Side-chain changes in a minibinder directed at a Clostridium dUTP diphosphatase

An exposed stretch of β-strands poses a mixed chemical problem: backbone groups seek hydrogen bonds, nonpolar side chains favor burial, and neighboring charges are costly to remove from water. The site considered here, on dUTP diphosphatase from Clostridium, combined all three. Every structure and binding outcome below came from computational modelling of the interface, and none was measured.

Target sequence: MCRGFEIVNADHRTLPAEAVNLPIRGTRTSAGYDFVTTEDLVIEPQQKVKFKTDVKAYMKPDEVLLITVRSSMGIKNDLMISNTLGVIDSDFYENIDNDGNIVISLRNLKPAVESAGEFITVKDVEGKTHKILSMVDKTEANTIFIERGTRIAQGVFVKFLESDNCNTGNERVGGVGSSGK

Starting binder, 94 residues: SDLDVILDLRLIASIIEPSNVEVDGFKVFFYKVGDIHKVYIITKDNKVLAKLSMTLDDDGDAEFRLSVEEKESDSDLEYYLNLIQEGAEIVAAR

Predicted complex (target, then binder):
Amino acid sequence: MCRGFEIVNADHRTLPAEAVNLPIRGTRTSAGYDFVTTEDLVIEPQQKVKFKTDVKAYMKPDEVLLITVRSSMGIKNDLMISNTLGVIDSDFYENIDNDGNIVISLRNLKPAVESAGEFITVKDVEGKTHKILSMVDKTEANTIFIERGTRIAQGVFVKFLESDNCNTGNERVGGVGSSGK
Amino acid sequence: SDLDVILDLRLIASIIEPSNVEVDGFKVFFYKVGDIHKVYIITKDNKVLAKLSMTLDDDGDAEFRLSVEEKESDSDLEYYLNLIQEGAEIVAAR
Repeated sequence: MCRGFEIVNADHRTLPAEAVNLPIRGTRTSAGYDFVTTEDLVIEPQQKVKFKTDVKAYMKPDEVLLITVRSSMGIKNDLMISNTLGVIDSDFYENIDNDGNIVISLRNLKPAVESAGEFITVKDVEGKTHKILSMVDKTEANTIFIERGTRIAQGVFVKFLESDNCNTGNERVGGVGSSGK
Repeated sequence: SDLDVILDLRLIASIIEPSNVEVDGFKVFFYKVGDIHKVYIITKDNKVLAKLSMTLDDDGDAEFRLSVEEKESDSDLEYYLNLIQEGAEIVAAR
């Protein structure tokens, strides 16, 4: 098997296996495999959220899976992957800590807008009075809600190249001097 | 001003797992971050109209913030708070 996606084992996933959507390409010519959200997400301006995909990926040792927000989601909502681009190495698959469960972290790039508010008063069921700071502001227009099951991100498998002297852990290459400079 | 609405704050605070329910055609989404209880009112096309942020201490004292995209009168605020109360009741009944 060269490369593909699998459901994370039960000990390390959130969803039952039948609810996990393995990434697929949207068309025969698109390079990206679509990842769906596994939960409802709310992302306030400048904040981050993350979710487990419950998907793990296997690939050849000289390949990498690159993950970015789908262009429609990124352009429409000003969303990005928190570290710019998700980089999933081949040795992440079935690691002892999380079985290779791919986590997607999203950041809302829209600005926060603050305004002055006014106090209003409400009562609770025990008869106690509470003050609420009430504001009319556009911060809520900049908050992003993403429903569970949304195709939010895409992954592309890429073959990568090694630089000269990148044989850390290979004793034959390390014999050129301690690589330790 | 005094709003004509009664909230069950302990009920709202009891919702610690992300919960999304429909009230009057809106999604009412409960989401706890740390000690802060957040409740969002969301349209069918996933536009966020309002957010309540609340902390509740052991003595029953609450600190609230209610942010709304638009308001024409205090009855808009009463409506949003009633949606939140109804949503909390639906979640608790599950």

Each step made one change to the template, meaning the best-ranked binder up to that point.

Isoleucine in place of Asp8 ranked far worse. This loop aspartate had rested against target Val125, whereas isoleucine found no stable partner. Binder Ser1 and Leu3 lost their backbone hydrogen bonds to target Thr121, and Leu3 left target Ile120. Although binder Phe64 gained a backbone bond to target Lys131, the pattern suggested that aspartate helped position the amino-terminal segment.

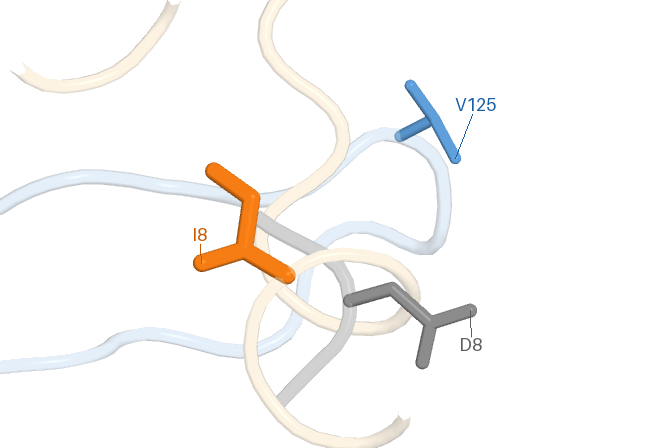
Isoleucine (orange) in place of Asp8 (gray), with target Val125 (blue). Each close-up shows one of several predicted models, with close polar atoms joined by dashes; the discussion ignores those that don't recur across predictions.

Lysine in place of Tyr31 was predicted to bind better and entered the template. The tyrosine, on strand 3, had lain against target Val42, which lysine only grazed, and binder Ser67 lost its packing with target Glu140. These contacts did not explain the gain, although a positive charge may have suited this acidic region.

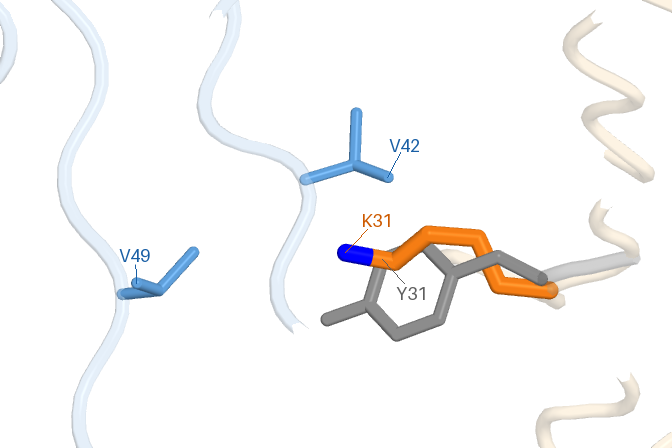
Lysine in place of Tyr31, with target Val42 and Val49.

Leucine in place of Lys51 was predicted to be neutral and was not kept. This strand 5 position gave up a salt bridge to target Glu44 and packing with Glu140, leaving faint contact with Glu44 and Thr139. New hydrogen bonds elsewhere, including one from binder Lys31 to the backbone of target Val42, may have compensated.

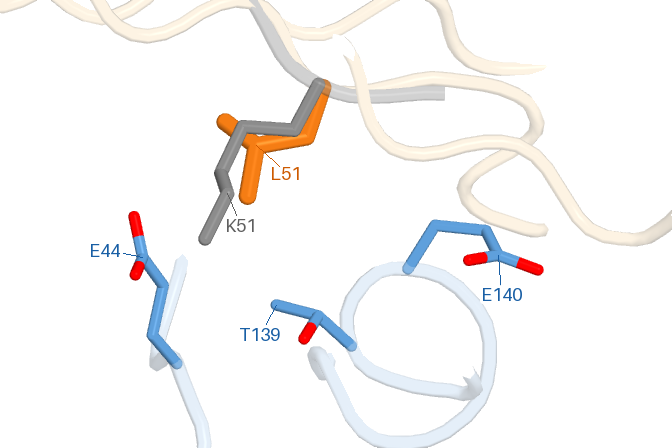
Leucine in place of Lys51, with target Glu44, Thr139 and Glu140.

Asparagine in place of Lys38 ranked about the same, so lysine stayed. The shorter, uncharged side chain on strand 4 lost the salt bridge to target Glu44. Binder Lys51 also paired with that glutamate, perhaps making either lysine dispensable on its own.

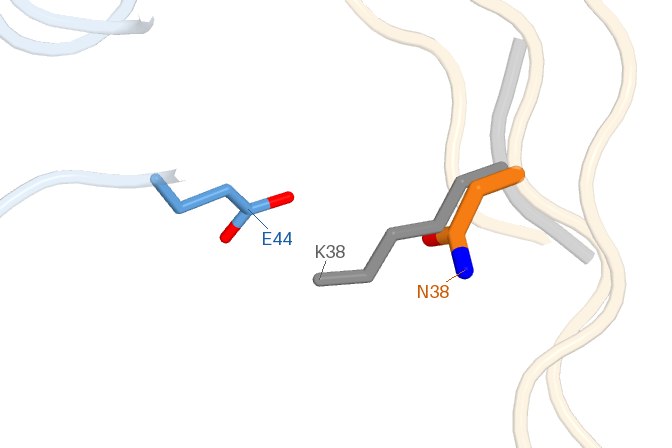
Asparagine in place of Lys38, with target Glu44.

Glutamine in place of Val48 brought a large predicted loss and was discarded. In this loop, nonpolar contact with target Thr143 gave way to a hydrogen bond. Binder Lys51 and Lys71 also lost packing with target Glu140 and Val136, respectively. The new bond probably could not repay the cost of fitting a longer, polar side chain there.

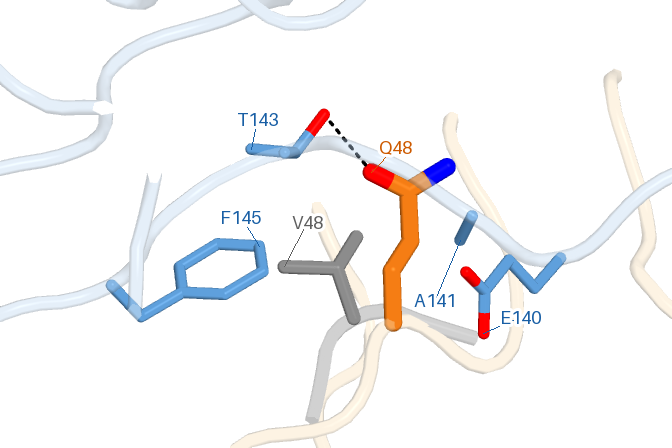
Glutamine in place of Val48, with target Glu140, Ala141, Thr143 and Phe145.

Threonine in place of Ile6 made little predicted difference, and the template stood. Both residues, on strand 1, lay against target Asp124 and Val125, while contacts elsewhere were both gained and lost. Their shared β-branched shape may have mattered more than their polarity.

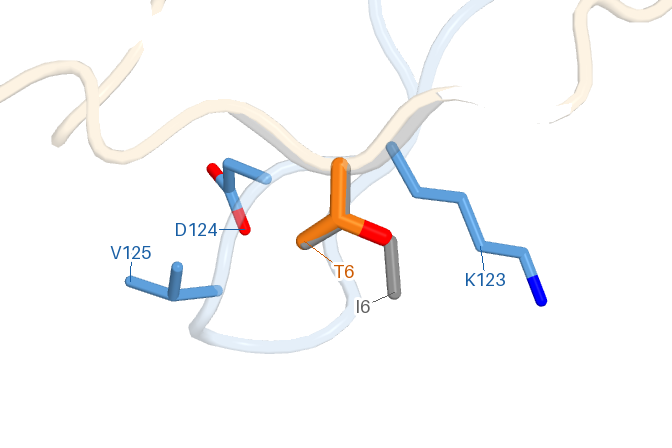
Threonine in place of Ile6, with target Lys123, Asp124 and Val125.

Phenylalanine in place of Leu66 ranked level with the template and was set aside. This strand 6 residue kept its hydrogen bonds to target Leu133 and Met135. Those bonds used only backbone atoms, which plausibly explained the tolerance despite some lost packing nearby.

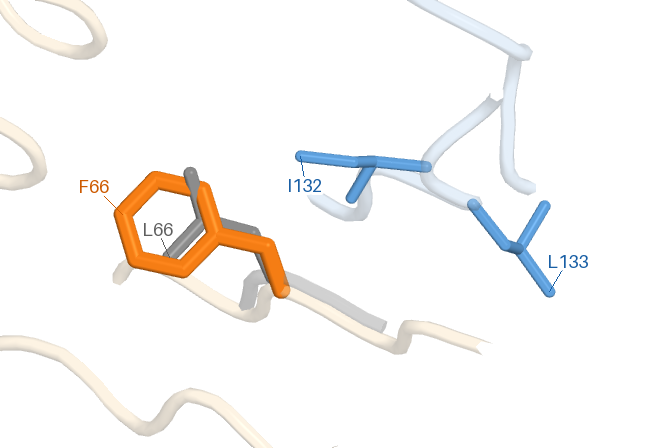
Phenylalanine in place of Leu66, with target Ile132 and Leu133.

Alanine in place of Leu81 gave neither a predicted gain nor a loss, so leucine remained. Trimming this helix 2 side chain removed its contact with target Ile132, which thus appeared to contribute little. Target Val122 meanwhile exchanged binder Leu3 for Leu7 as a partner.

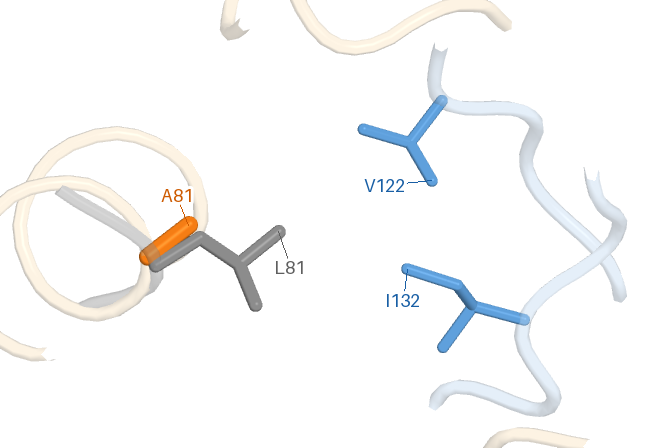
Alanine in place of Leu81, with target Val122 and Ile132.

Methionine in place of Phe64 produced a predicted gain and was carried forward. Like the ring, methionine on strand 6 lay against target His130 and Ile132, and the backbone bond to target Leu133 persisted. Binder Val5 gained a backbone bond to target Lys123, and binder Leu77 settled against target Ile120, while binder Asp59 and Ala62 loosened their contacts. A flexible nonpolar chain may have let the surrounding surfaces fit more closely.

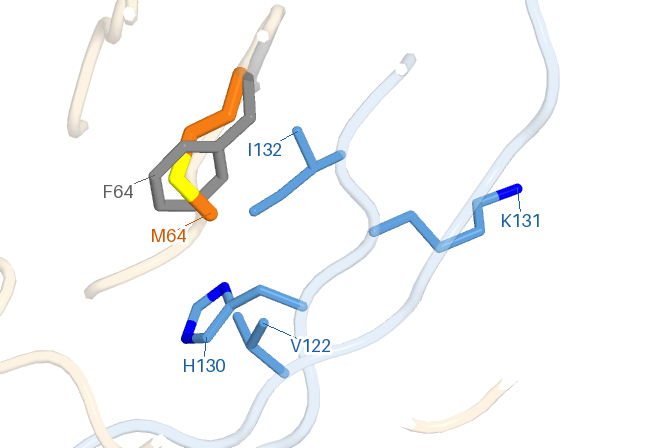
Methionine in place of Phe64, with target Val122, His130, Lys131 and Ile132.

Valine in place of Leu3 was predicted to bind about equally well and was not adopted. The smaller loop residue no longer reached target Val122, but it kept the contact with Ile120 and the backbone bond to Thr121, which apparently sufficed.

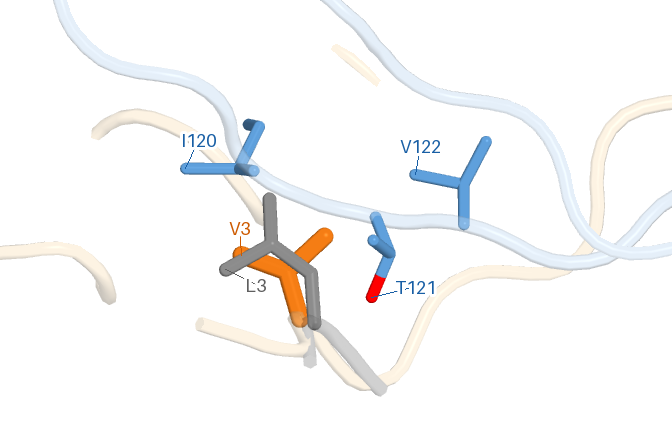
Valine in place of Leu3, with target Ile120, Thr121 and Val122.

Tyrosine in place of Ala62 left the ranking essentially unchanged, and alanine stayed. Either residue on strand 6 merely brushed target His130, so the ring seemed to add no useful surface. Contacts lost elsewhere, with target Asp124 and Lys128, carried no evident net cost.

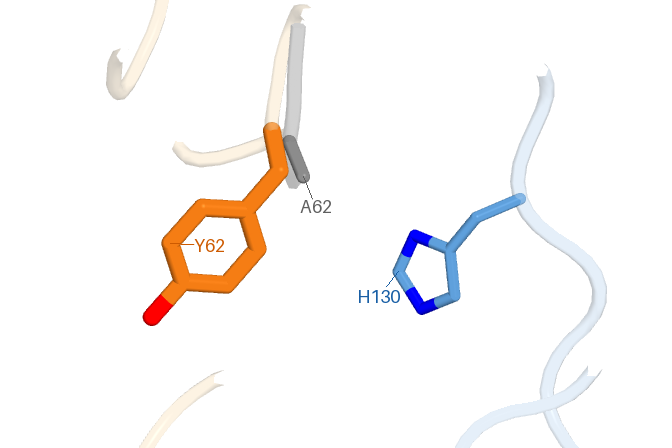
Tyrosine in place of Ala62, with target His130.

Serine in place of Ala50 was a neutral step in the predictions and was not retained. This strand 5 position remained at the fringe of target Glu140, and the added hydroxyl found no hydrogen-bond partner on the target.

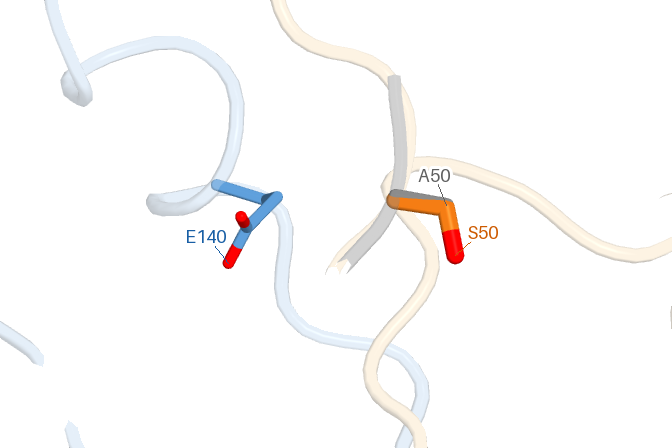
Serine in place of Ala50, with target Glu140.

Serine in place of Asp2 ranked alongside the template, which was kept. Both residues hydrogen-bonded to target Thr121 from the amino-terminal loop, suggesting that the negative charge was unnecessary.

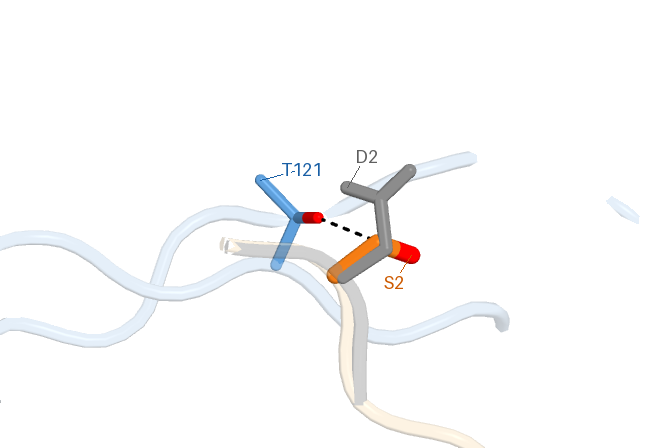
Serine in place of Asp2, with target Thr121.

Valine in place of Leu77 was predicted to be deleterious and was rejected. Leucine had reached from helix 2 onto target Ile120, whereas valine only skimmed Ile120 and Ser134. The backbone bond between binder Val5 and target Lys123 also disappeared, although binder Asp59 and Ala62 regained contacts. Shorter reach, and perhaps valine's lower helix propensity, likely accounted for the loss.

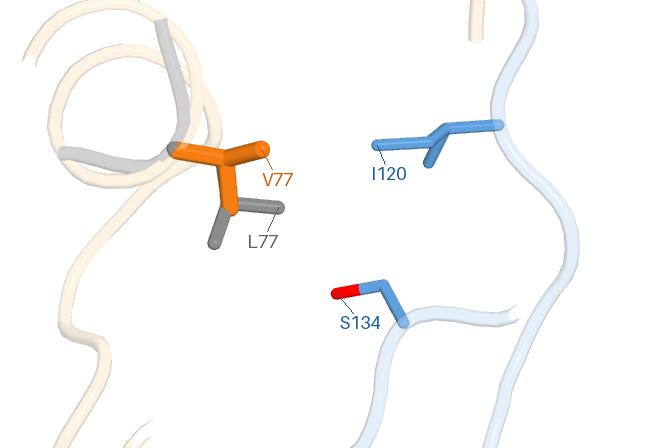
Valine in place of Leu77, with target Ile120 and Ser134.

Valine in place of Glu69 ranked better and became part of the template. The loop glutamate had contacted target Ala141, and valine covered both Ala141 and Glu140. Removing a negative charge near that acidic residue while adding nonpolar contact probably helped, even though binder Lys27 lost its packing with target Phe145.

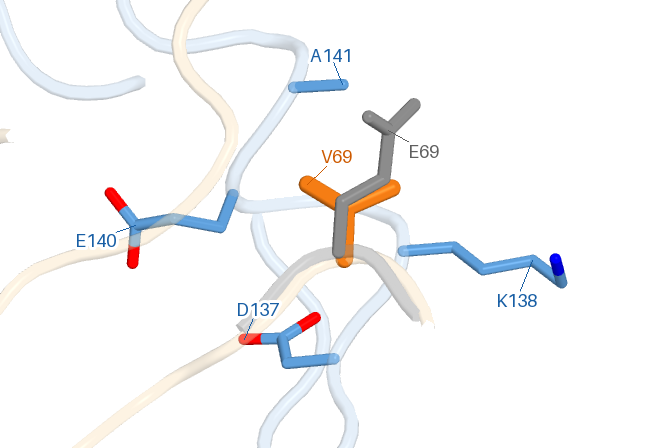
Valine in place of Glu69, with target Asp137, Lys138, Glu140 and Ala141.

Valine in place of Leu81 was predicted to be neutral and was left out. Like alanine at this helix position, it lost contact with target Ile132. Backbone bonds from binder strand 1 to target Lys123 and Val125 also lapsed, and the contacts did not show why this went unpenalized.

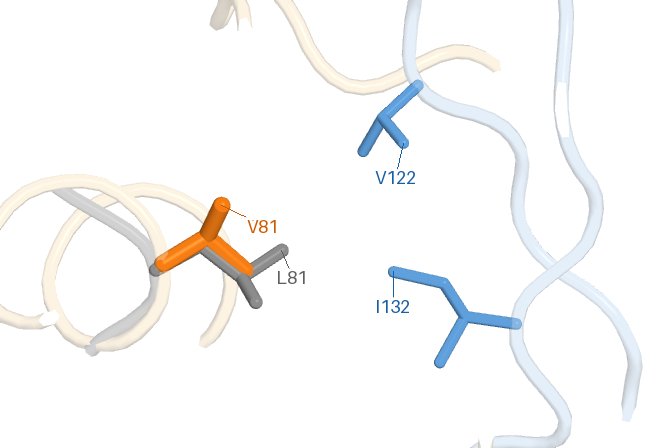
Valine in place of Leu81, with target Val122 and Ile132.

Leucine in place of Val5 ranked about the same, so valine was retained. On strand 1, the backbone bond to target Lys123 gave way to glancing contact with Val122 and Lys123, and binder Tyr40 lost packing with target Glu44. That backbone bond again appeared dispensable.

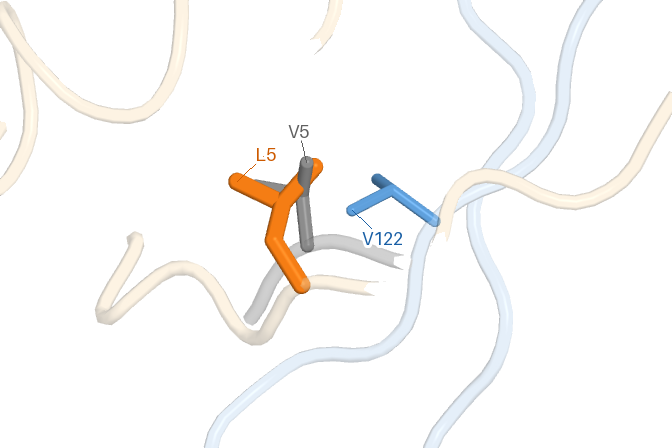
Leucine in place of Val5, with target Val122.

The best design overall combined lysine in place of Tyr31, methionine in place of Phe64 and valine in place of Glu69. It ranked far better than the starting binder, and its interface was predicted with confidence.

Final sequence: SDLDVILDLRLIASIIEPSNVEVDGFKVFFKKVGDIHKVYIITKDNKVLAKLSMTLDDDGDAEMRLSVVEKESDSDLEYYLNLIQEGAEIVAAR

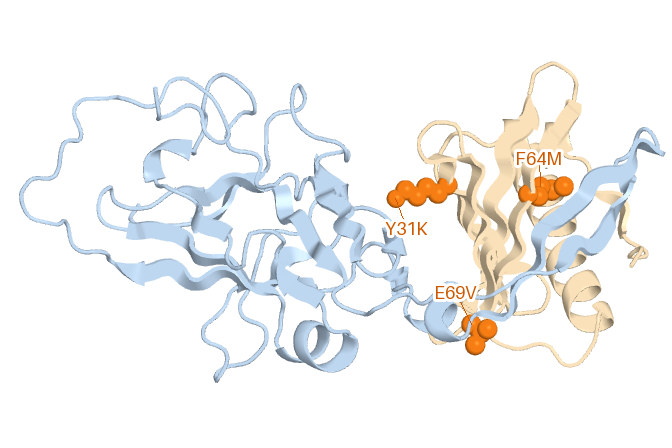
The final complex, with the target in pale blue, the binder in pale orange and the side chains that differ from the start as orange spheres.

Taken together, the predictions favored a binder that paired its backbone with the target's strands: binder residues 1 to 7 along target Thr121 to Val125, and residues 64 to 68 along target Leu133 to Asp137. Around this framework they favored nonpolar side chains of suitable size, namely flexible methionine at 64 against target His130 and Ile132, leucine at 77 reaching target Ile120, and valines at 48 and 69 beside target Thr143 and Ala141, respectively. Aspartate was preferred at 8 and lysine at 31, for less certain reasons. Binder Phe29, Tyr40 and Ile42 covered the patch around target Val42 and Phe145 but were never varied.

Binder positions 2, 3, 5, 6, 50, 62, 66 and 81 tolerated the changes tried, as did Lys38 and Lys51, facing target Glu44, when replaced singly. The changes to avoid, according to the predictions, were chiefly isoleucine at 8 and the longer, polar glutamine at 48, followed by shortening Leu77 to valine.